# Designing a nanobody against a Flectobacillus protein

The target is a gliding motility-associated C-terminal domain-containing protein from Flectobacillus, possibly a single domain of it.

Target sequence: MNTFTPNEDGINDFWDLSDITTSFPNASVKLFNRWGNEVFNTNDYASNPFKGIIDDKEVKSSTYYYVIEIRKDWPTLTGYLTVIK

Starting nanobody (numbered sequentially, like the target): QVQLVESGGGSVQAGGSLRLSCAASGNTSSVEVYGWFRQGPGKEREGVASIRTSDGSTYYTDSVKGRFTISQDNAKNTIYLQMNSLKPEDTAMYFCAGIAPNPDSGEVFIFRVYWGRGTQVTVSS

In silico complex, binder last:
Amino acid sequence: MNTFTPNEDGINDFWDLSDITTSFPNASVKLFNRWGNEVFNTNDYASNPFKGIIDDKEVKSSTYYYVIEIRKDWPTLTGYLTVIK
Amino acid sequence: QVQLVESGGGSVQAGGSLRLSCAASGNTSSVEVYGWFRQGPGKEREGVASIRTSDGSTYYTDSVKGRFTISQDNAKNTIYLQMNSLKPEDTAMYFCAGIAPNPDSGEVFIFRVYWGRGTQVTVSS
Repeated sequence: MNTFTPNEDGINDFWDLSDITTSFPNASVKLFNRWGNEVFNTNDYASNPFKGIIDDKEVKSSTYYYVIEIRKDWPTLTGYLTVIK
Repeated sequence: QVQLVESGGGSVQAGGSLRLSCAASGNTSSVEVYGWFRQGPGKEREGVASIRTSDGSTYYTDSVKGRFTISQDNAKNTIYLQMNSLKPEDTAMYFCAGIAPNPDSGEVFIFRVYWGRGTQVTVSS
């Protein structure tokens, strides 16, 4: 299970997909909350990483479902992301 | 850690066939997707074919559909690209890639992308 701690101490303050985005800069990244609502979506993750903020508000500790499409013609990567505050 | 070593490149005339191999070693059981990429002279690296390790599902770029086949031999930890009906525009350096969850501790990168050094394919008309 993937986990990050967006507490603004300069360490692990965003969900770091740098190795993917270096190789595949146009990868699509989506996050869904536990009710299935899409709460994060970008096709430029390097410029717009998820920092534990939705609608300009810090989220509480929670688990999200991620969907990463690294290329249109490739299988998606899926799983759960846990934010711990 | 995963290491990838490509082989099987070479020169062939248009219409010919080649089979590329990508030997994987290290923590290969963690790899979720293997793929083949290629880069022609002066061009950006482009995806060619990929395979999901869990169910064997495959994907191909449009320009190679029907001509190229990706496959995996789990016993040998080897990924193949069978290339048939080769065209001069298939000339490129071919790279194997693997995508796996970050194996470590740090949580700095959720996934790692592993690349081989490449093998040259040259198709003459």

All structures and binding effects here are model predictions, so experiments might show something different.

## 1. P103R and G106P

Neither Pro103 nor Gly106, in the binder's CDR3, steadily contacts the target. What happens when both change?

Result: The mutant is a better predicted binder and becomes the parent, the design that later mutations build on. Arg103 grazes target Met1, Pro106 brushes target Thr3, and binder Phe109 gains contact with target Trp15. Proline may stiffen the loop, though either mutation could be responsible.

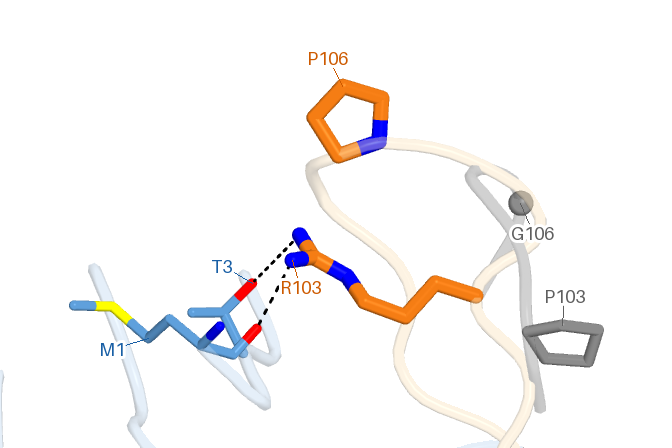
P103R and G106P near target Met1 and Thr3, with old side chains gray, new ones orange and target residues blue. These views use one predicted model apiece and draw its polar contacts as dashes; a bond that most other predictions lack is treated as absent in the text.

## 2. R52N and R112Y

Arg52 in CDR2 rests on target Pro75 and hydrogen-bonds to the Thr76 backbone, while Arg112 in CDR3 skims target Asp19. Do these arginines matter?

Result: The pair is predicted to be tolerated, and the parent stays. Asn52 keeps the Pro75 contact without the hydrogen bond, and Tyr112 still skims Asp19. Neither charge seems essential.

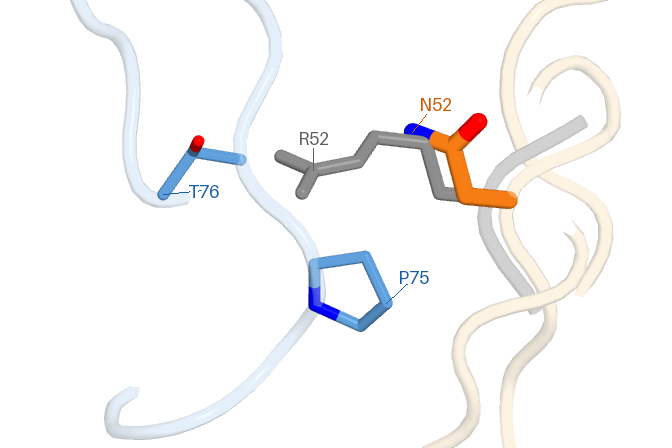
R52N beside target Pro75 and Thr76.

## 3. F109L

Phe109 in CDR3 lies against target Asn2, Trp15 and Tyr66, and its backbone bonds to Thr3 and Trp15. Can leucine stand in?

Result: Predicted binding is essentially unchanged, so Phe109 remains. Leucine preserves all these contacts, suggesting that backbone pairing and a hydrophobic side chain suffice.

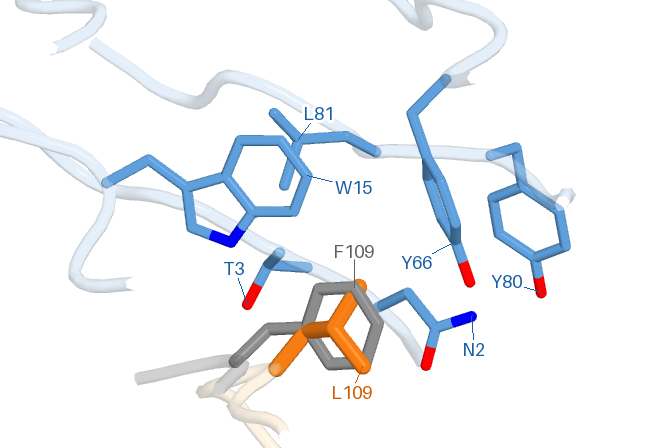
F109L among target Asn2, Thr3, Trp15 and Tyr66.

## 4. E32Y

Glu32 in CDR1 only just reaches target Leu77. How does an aromatic ring fare there?

Result: This poorer predicted binder is set aside. Tyrosine comes no closer to Leu77, and binder Phe109 loses target Tyr66, while binder Arg112 settles against target Asp19. The contacts offer no clear cause.

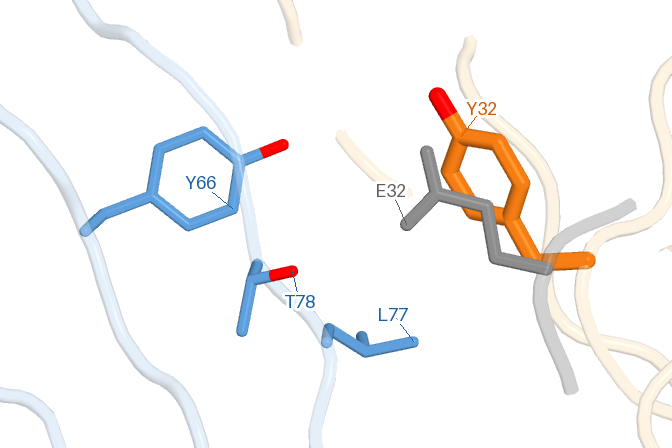
E32Y near target Tyr66 and Leu77.

## 5. Y59R and R103V

Tyr59 in CDR2 lies against target Asp73 and Trp74, and binder Arg103 grazes target Met1. What follows from replacing both?

Result: Predicted binding stays level, and neither mutation is kept. Arg59 retains both contacts, adds Pro75 and bonds to the target backbone at Lys72 and Trp74, while Val103 has no steady partner. Arginine's long chain may substitute for the ring.

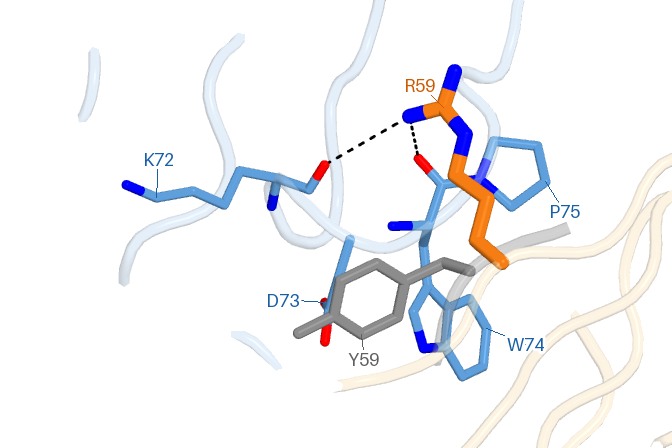
Y59R beside target Lys72, Asp73, Trp74 and Pro75.

## 6. P106M and F111T

In CDR3, Pro106 brushes target Thr3, and Phe111 nestles among target Ile20, Tyr66, Ile68 and Leu77. What do methionine and threonine do here?

Result: The pair is predicted to be severely damaging and is dropped. No reliable bound structure emerges. Small, polar threonine probably cannot fill the hydrophobic site, although losing the proline may contribute.

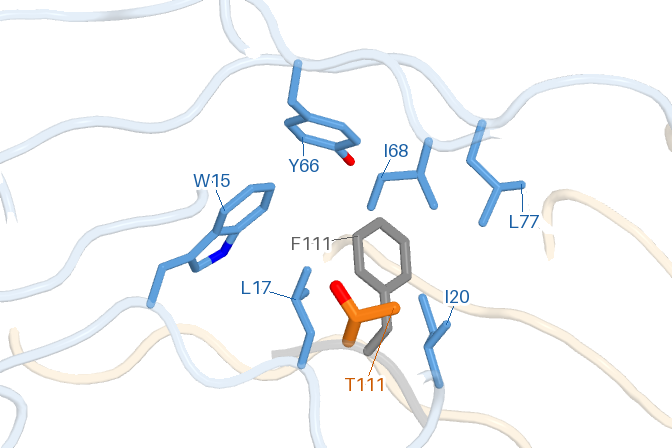
F111T with target Ile20, Tyr66, Ile68 and Leu77.

## 7. R52G and S57R

Binder Arg52 contacts target Pro75 and Thr76, and its CDR2 neighbor Ser57 lightly touches Pro75. What if the arginine moves to position 57?

Result: The move is predicted to be tolerated, without displacing the parent. Both new residues merely skim Pro75, again suggesting that the Thr76 hydrogen bond is dispensable.

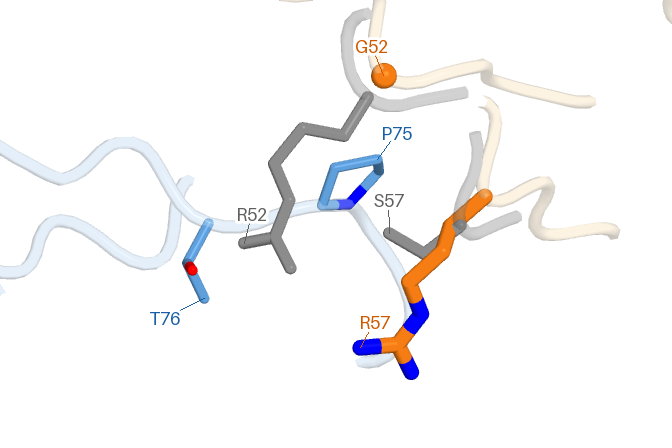
R52G and S57R near target Pro75 and Thr76.

## 8. V108G and V113G

In CDR3, Val108 grazes target Thr3. Val113 sits against target Ile20, Ser23 and Phe24, its backbone bonded to Asp19. Can glycine replace both?

Result: The mutant is a far poorer predicted binder and is discarded. Its placement on the target is uncertain. Glycine removes hydrophobic surface and may loosen the loop, but the two effects of position cannot be separated.

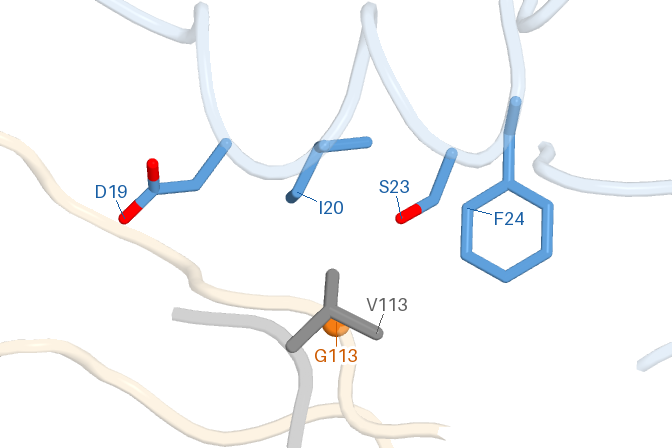
V113G with target Asp19, Ile20, Ser23 and Phe24.

## 9. E107L and V113S

Glu107 in CDR3 leans on target Thr5, while binder Val113 covers target Ile20 and Phe24. What if one turns hydrophobic and the other polar?

Result: Heavy damage is predicted, so the parent stands. Again there is no dependable bound structure. Replacing Val113 is common to this mutant and the previous one, which implicates it without isolating it.

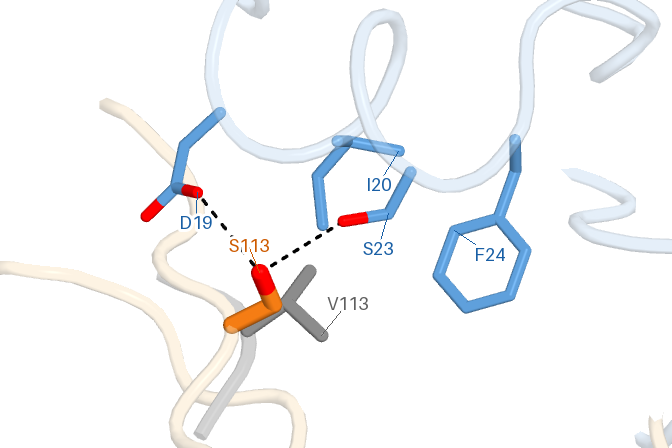
V113S with target Asp19, Ile20, Ser23 and Phe24.

## 10. V108Q

Binder Val108 makes only glancing contact with target Thr3. How does a longer, polar side chain do?

Result: V108Q is predicted to be advantageous and is carried forward. Glutamine lies against target Phe4 and Trp15 and hydrogen-bonds to Asn12 and the backbones of Phe14 and Asp16. Binder Glu107 also pairs its backbone with target Thr5. The amide likely reaches polar groups that valine could not engage.

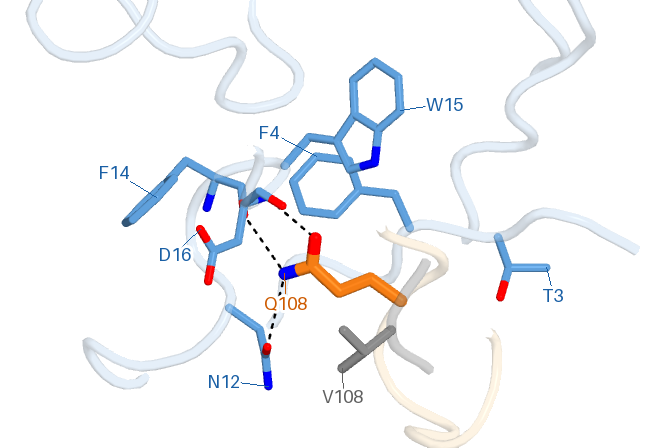
V108Q among target Phe4, Asn12, Phe14, Trp15 and Asp16.

## 11. E32Y

Binder Glu32 still only skims target Leu77. What does tyrosine do with Gln108 in place?

Result: The mutant is again a poorer predicted binder and is not kept. Tyr32 now sits against Leu77, but binder Gln108 loses its bond to target Asn12. Why that distant contact changes is unclear.

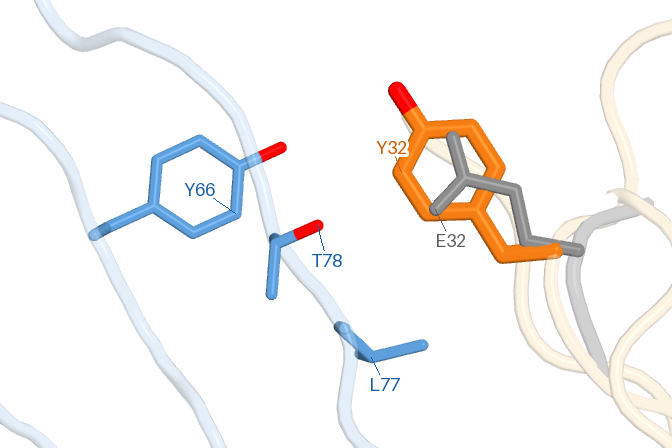
E32Y near target Tyr66, Leu77 and Thr78.

## 12. S57A and F111M

Binder Ser57 now rests on target Pro75, and Phe111 occupies the site formed by target Ile20, Tyr66, Ile68 and Leu77. Will alanine and methionine serve?

Result: Predicted to be strongly damaging, the pair is dropped. Ala57 keeps Pro75, but Met111 touches only target Leu17 and Ile20, and binder Glu107 loses its backbone pairing with target Thr5. A flexible chain may fit this site less well than a ring.

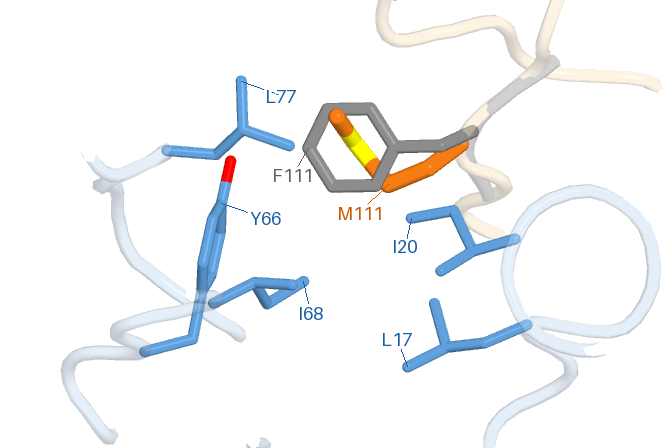
F111M among target Leu17, Ile20, Tyr66, Ile68 and Leu77.

## 13. V33I

Val33 in CDR1 presses against target Trp74. What difference does one more carbon make?

Result: A better predicted binder emerges and becomes the parent. Isoleucine keeps Trp74 and also reaches target Leu77, probably bridging the two hydrophobic side chains.

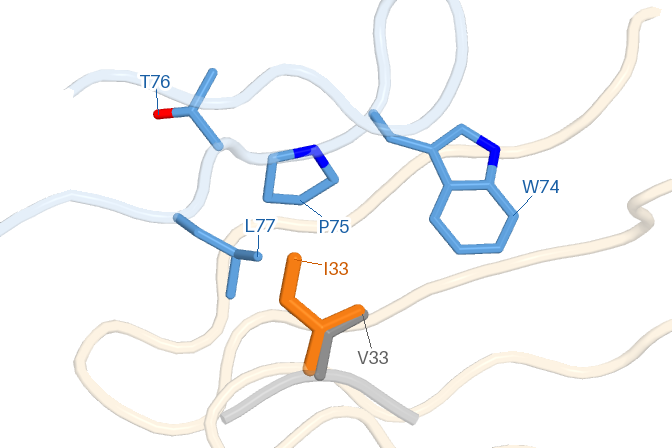
V33I beside target Trp74 and Leu77.

## 14. F111M

Binder Phe111 still contacts target Ile20, Tyr66, Ile68 and Leu77. What does methionine do on its own?

Result: The mutant is a much poorer predicted binder, so Phe111 stays. Methionine gains target Leu17 but loses Tyr66 and Ile68, and binder Glu107 and Gln108 lose their respective contacts with the target's Thr5 backbone and Phe4. F111M could thus explain mutant 12 by itself, and the ring seems to hold CDR3 in position.

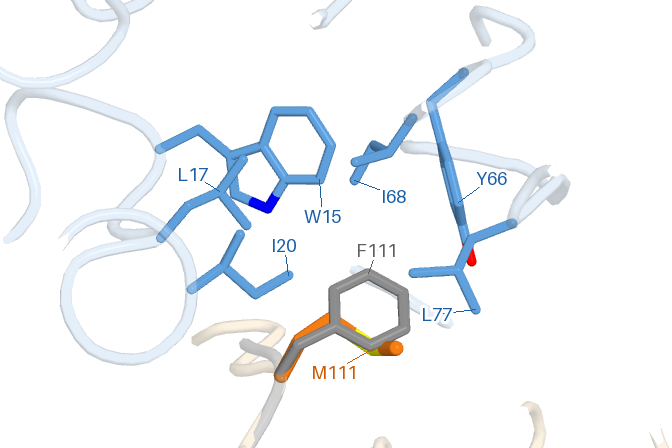
F111M with target Leu17, Ile20, Tyr66, Ile68 and Leu77.

## 15. T28I and E32Y

In CDR1, Thr28 has no steady target partner, while Glu32 now lies against target Leu77. How do these mutations fare together?

Result: The pair is predicted to be advantageous, and both join the parent. Ile28 makes no lasting contact, and Tyr32 touches Leu77 as glutamate did, so contacts do not explain the gain. Since E32Y alone was twice unfavorable, the difference may come from Ile28 or from the neighboring Ile33.

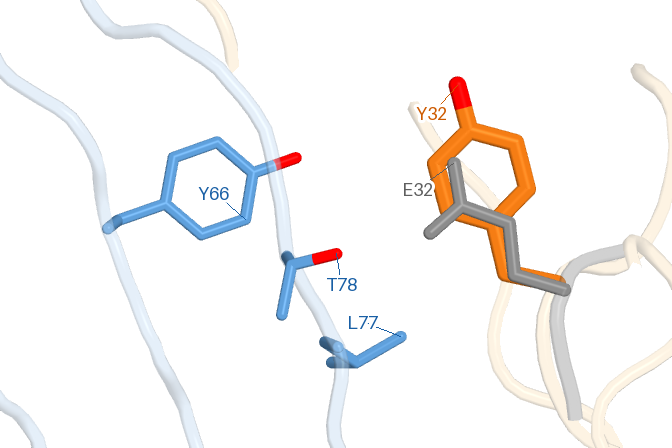
E32Y alongside target Tyr66, Leu77 and Thr78.

## 16. S50N and Y59D

In CDR2, Ser50 contacts target Trp74, and Tyr59 covers target Asp73 and Trp74. Do asparagine and aspartate suit this loop?

Result: Severe damage is predicted, and neither is retained. Asn50 adds target Pro75, but Asp59 loses Trp74 and only grazes Asp73. Unlike tyrosine or arginine, aspartate is short and may repel Asp73, though Asn50 could share the responsibility.

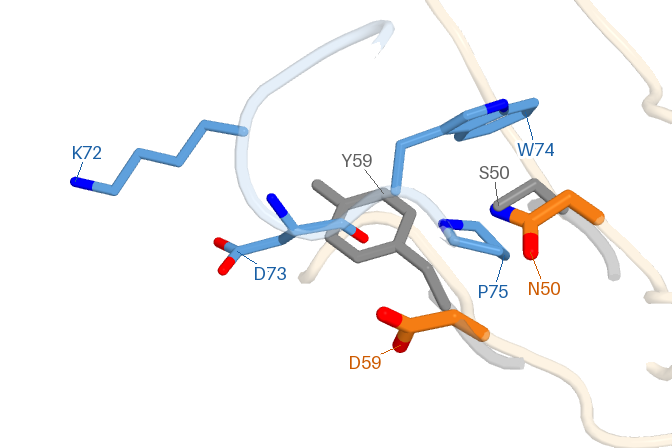
S50N and Y59D near target Asp73, Trp74 and Pro75.

## 17. G35M and V113N

Gly35 in CDR1 skims target Trp74, while binder Val113 rests on target Ile20 and Phe24. What do a bulkier and a more polar residue bring?

Result: This far poorer predicted binder leaves the parent in place. Met35 contacts Trp74, but binder Ile33 loses it, perhaps through crowding. Asn113 hydrogen-bonds to target Asp19 and Ser23 while giving up Ile20 and Phe24, plausibly a poor trade. Either mutation could drive the loss.

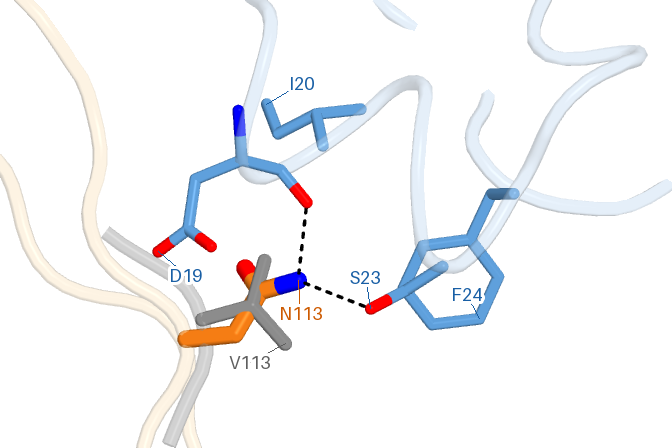
V113N among target Asp19, Ile20, Ser23 and Phe24.

## The best design

Mutant 15 is the best overall and a far better predicted binder than the start, with a confidently modelled interface. It carries T28I, E32Y, V33I, P103R, G106P and V108Q.

Final sequence: QVQLVESGGGSVQAGGSLRLSCAASGNISSVYIYGWFRQGPGKEREGVASIRTSDGSTYYTDSVKGRFTISQDNAKNTIYLQMNSLKPEDTAMYFCAGIAPNRDSPEQFIFRVYWGRGTQVTVSS

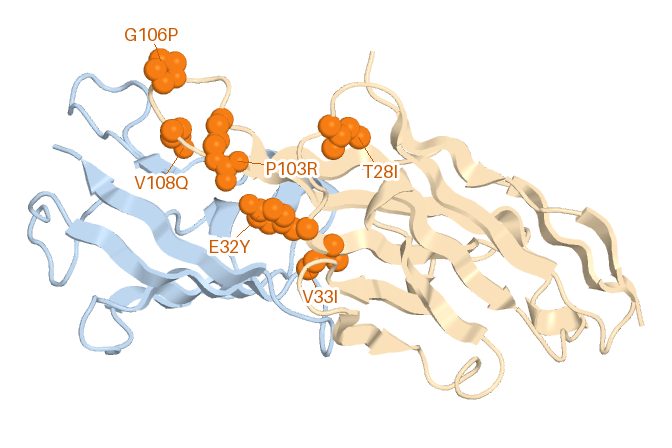
The final complex, with the target pale blue, the binder pale orange and side chains that differ from the start as orange spheres.

## What does this target want from a binder?

The predictions favor hydrophobic anchors in CDR3: phenylalanine at 111 for target Ile20, Tyr66, Ile68 and Leu77, and valine at 113 for target Ile20 and Phe24. Nearby, they favor backbone pairing from binder 107 and 109 to target Thr5 and Thr3, glutamine at 108 to reach the target backbone around Trp15, and phenylalanine or leucine at 109.

Around target Trp74, they favor isoleucine at binder 33 and a long side chain, tyrosine or arginine, at 59. Binder positions 52 and 112 appear permissive, while Tyr32 is favored only in the company of Ile28 and Ile33.

The clearest thing to avoid is methionine at 111. Threonine there, glycine or polar residues at 113, and aspartate at 59 also look unfavorable, though each appears only alongside another mutation.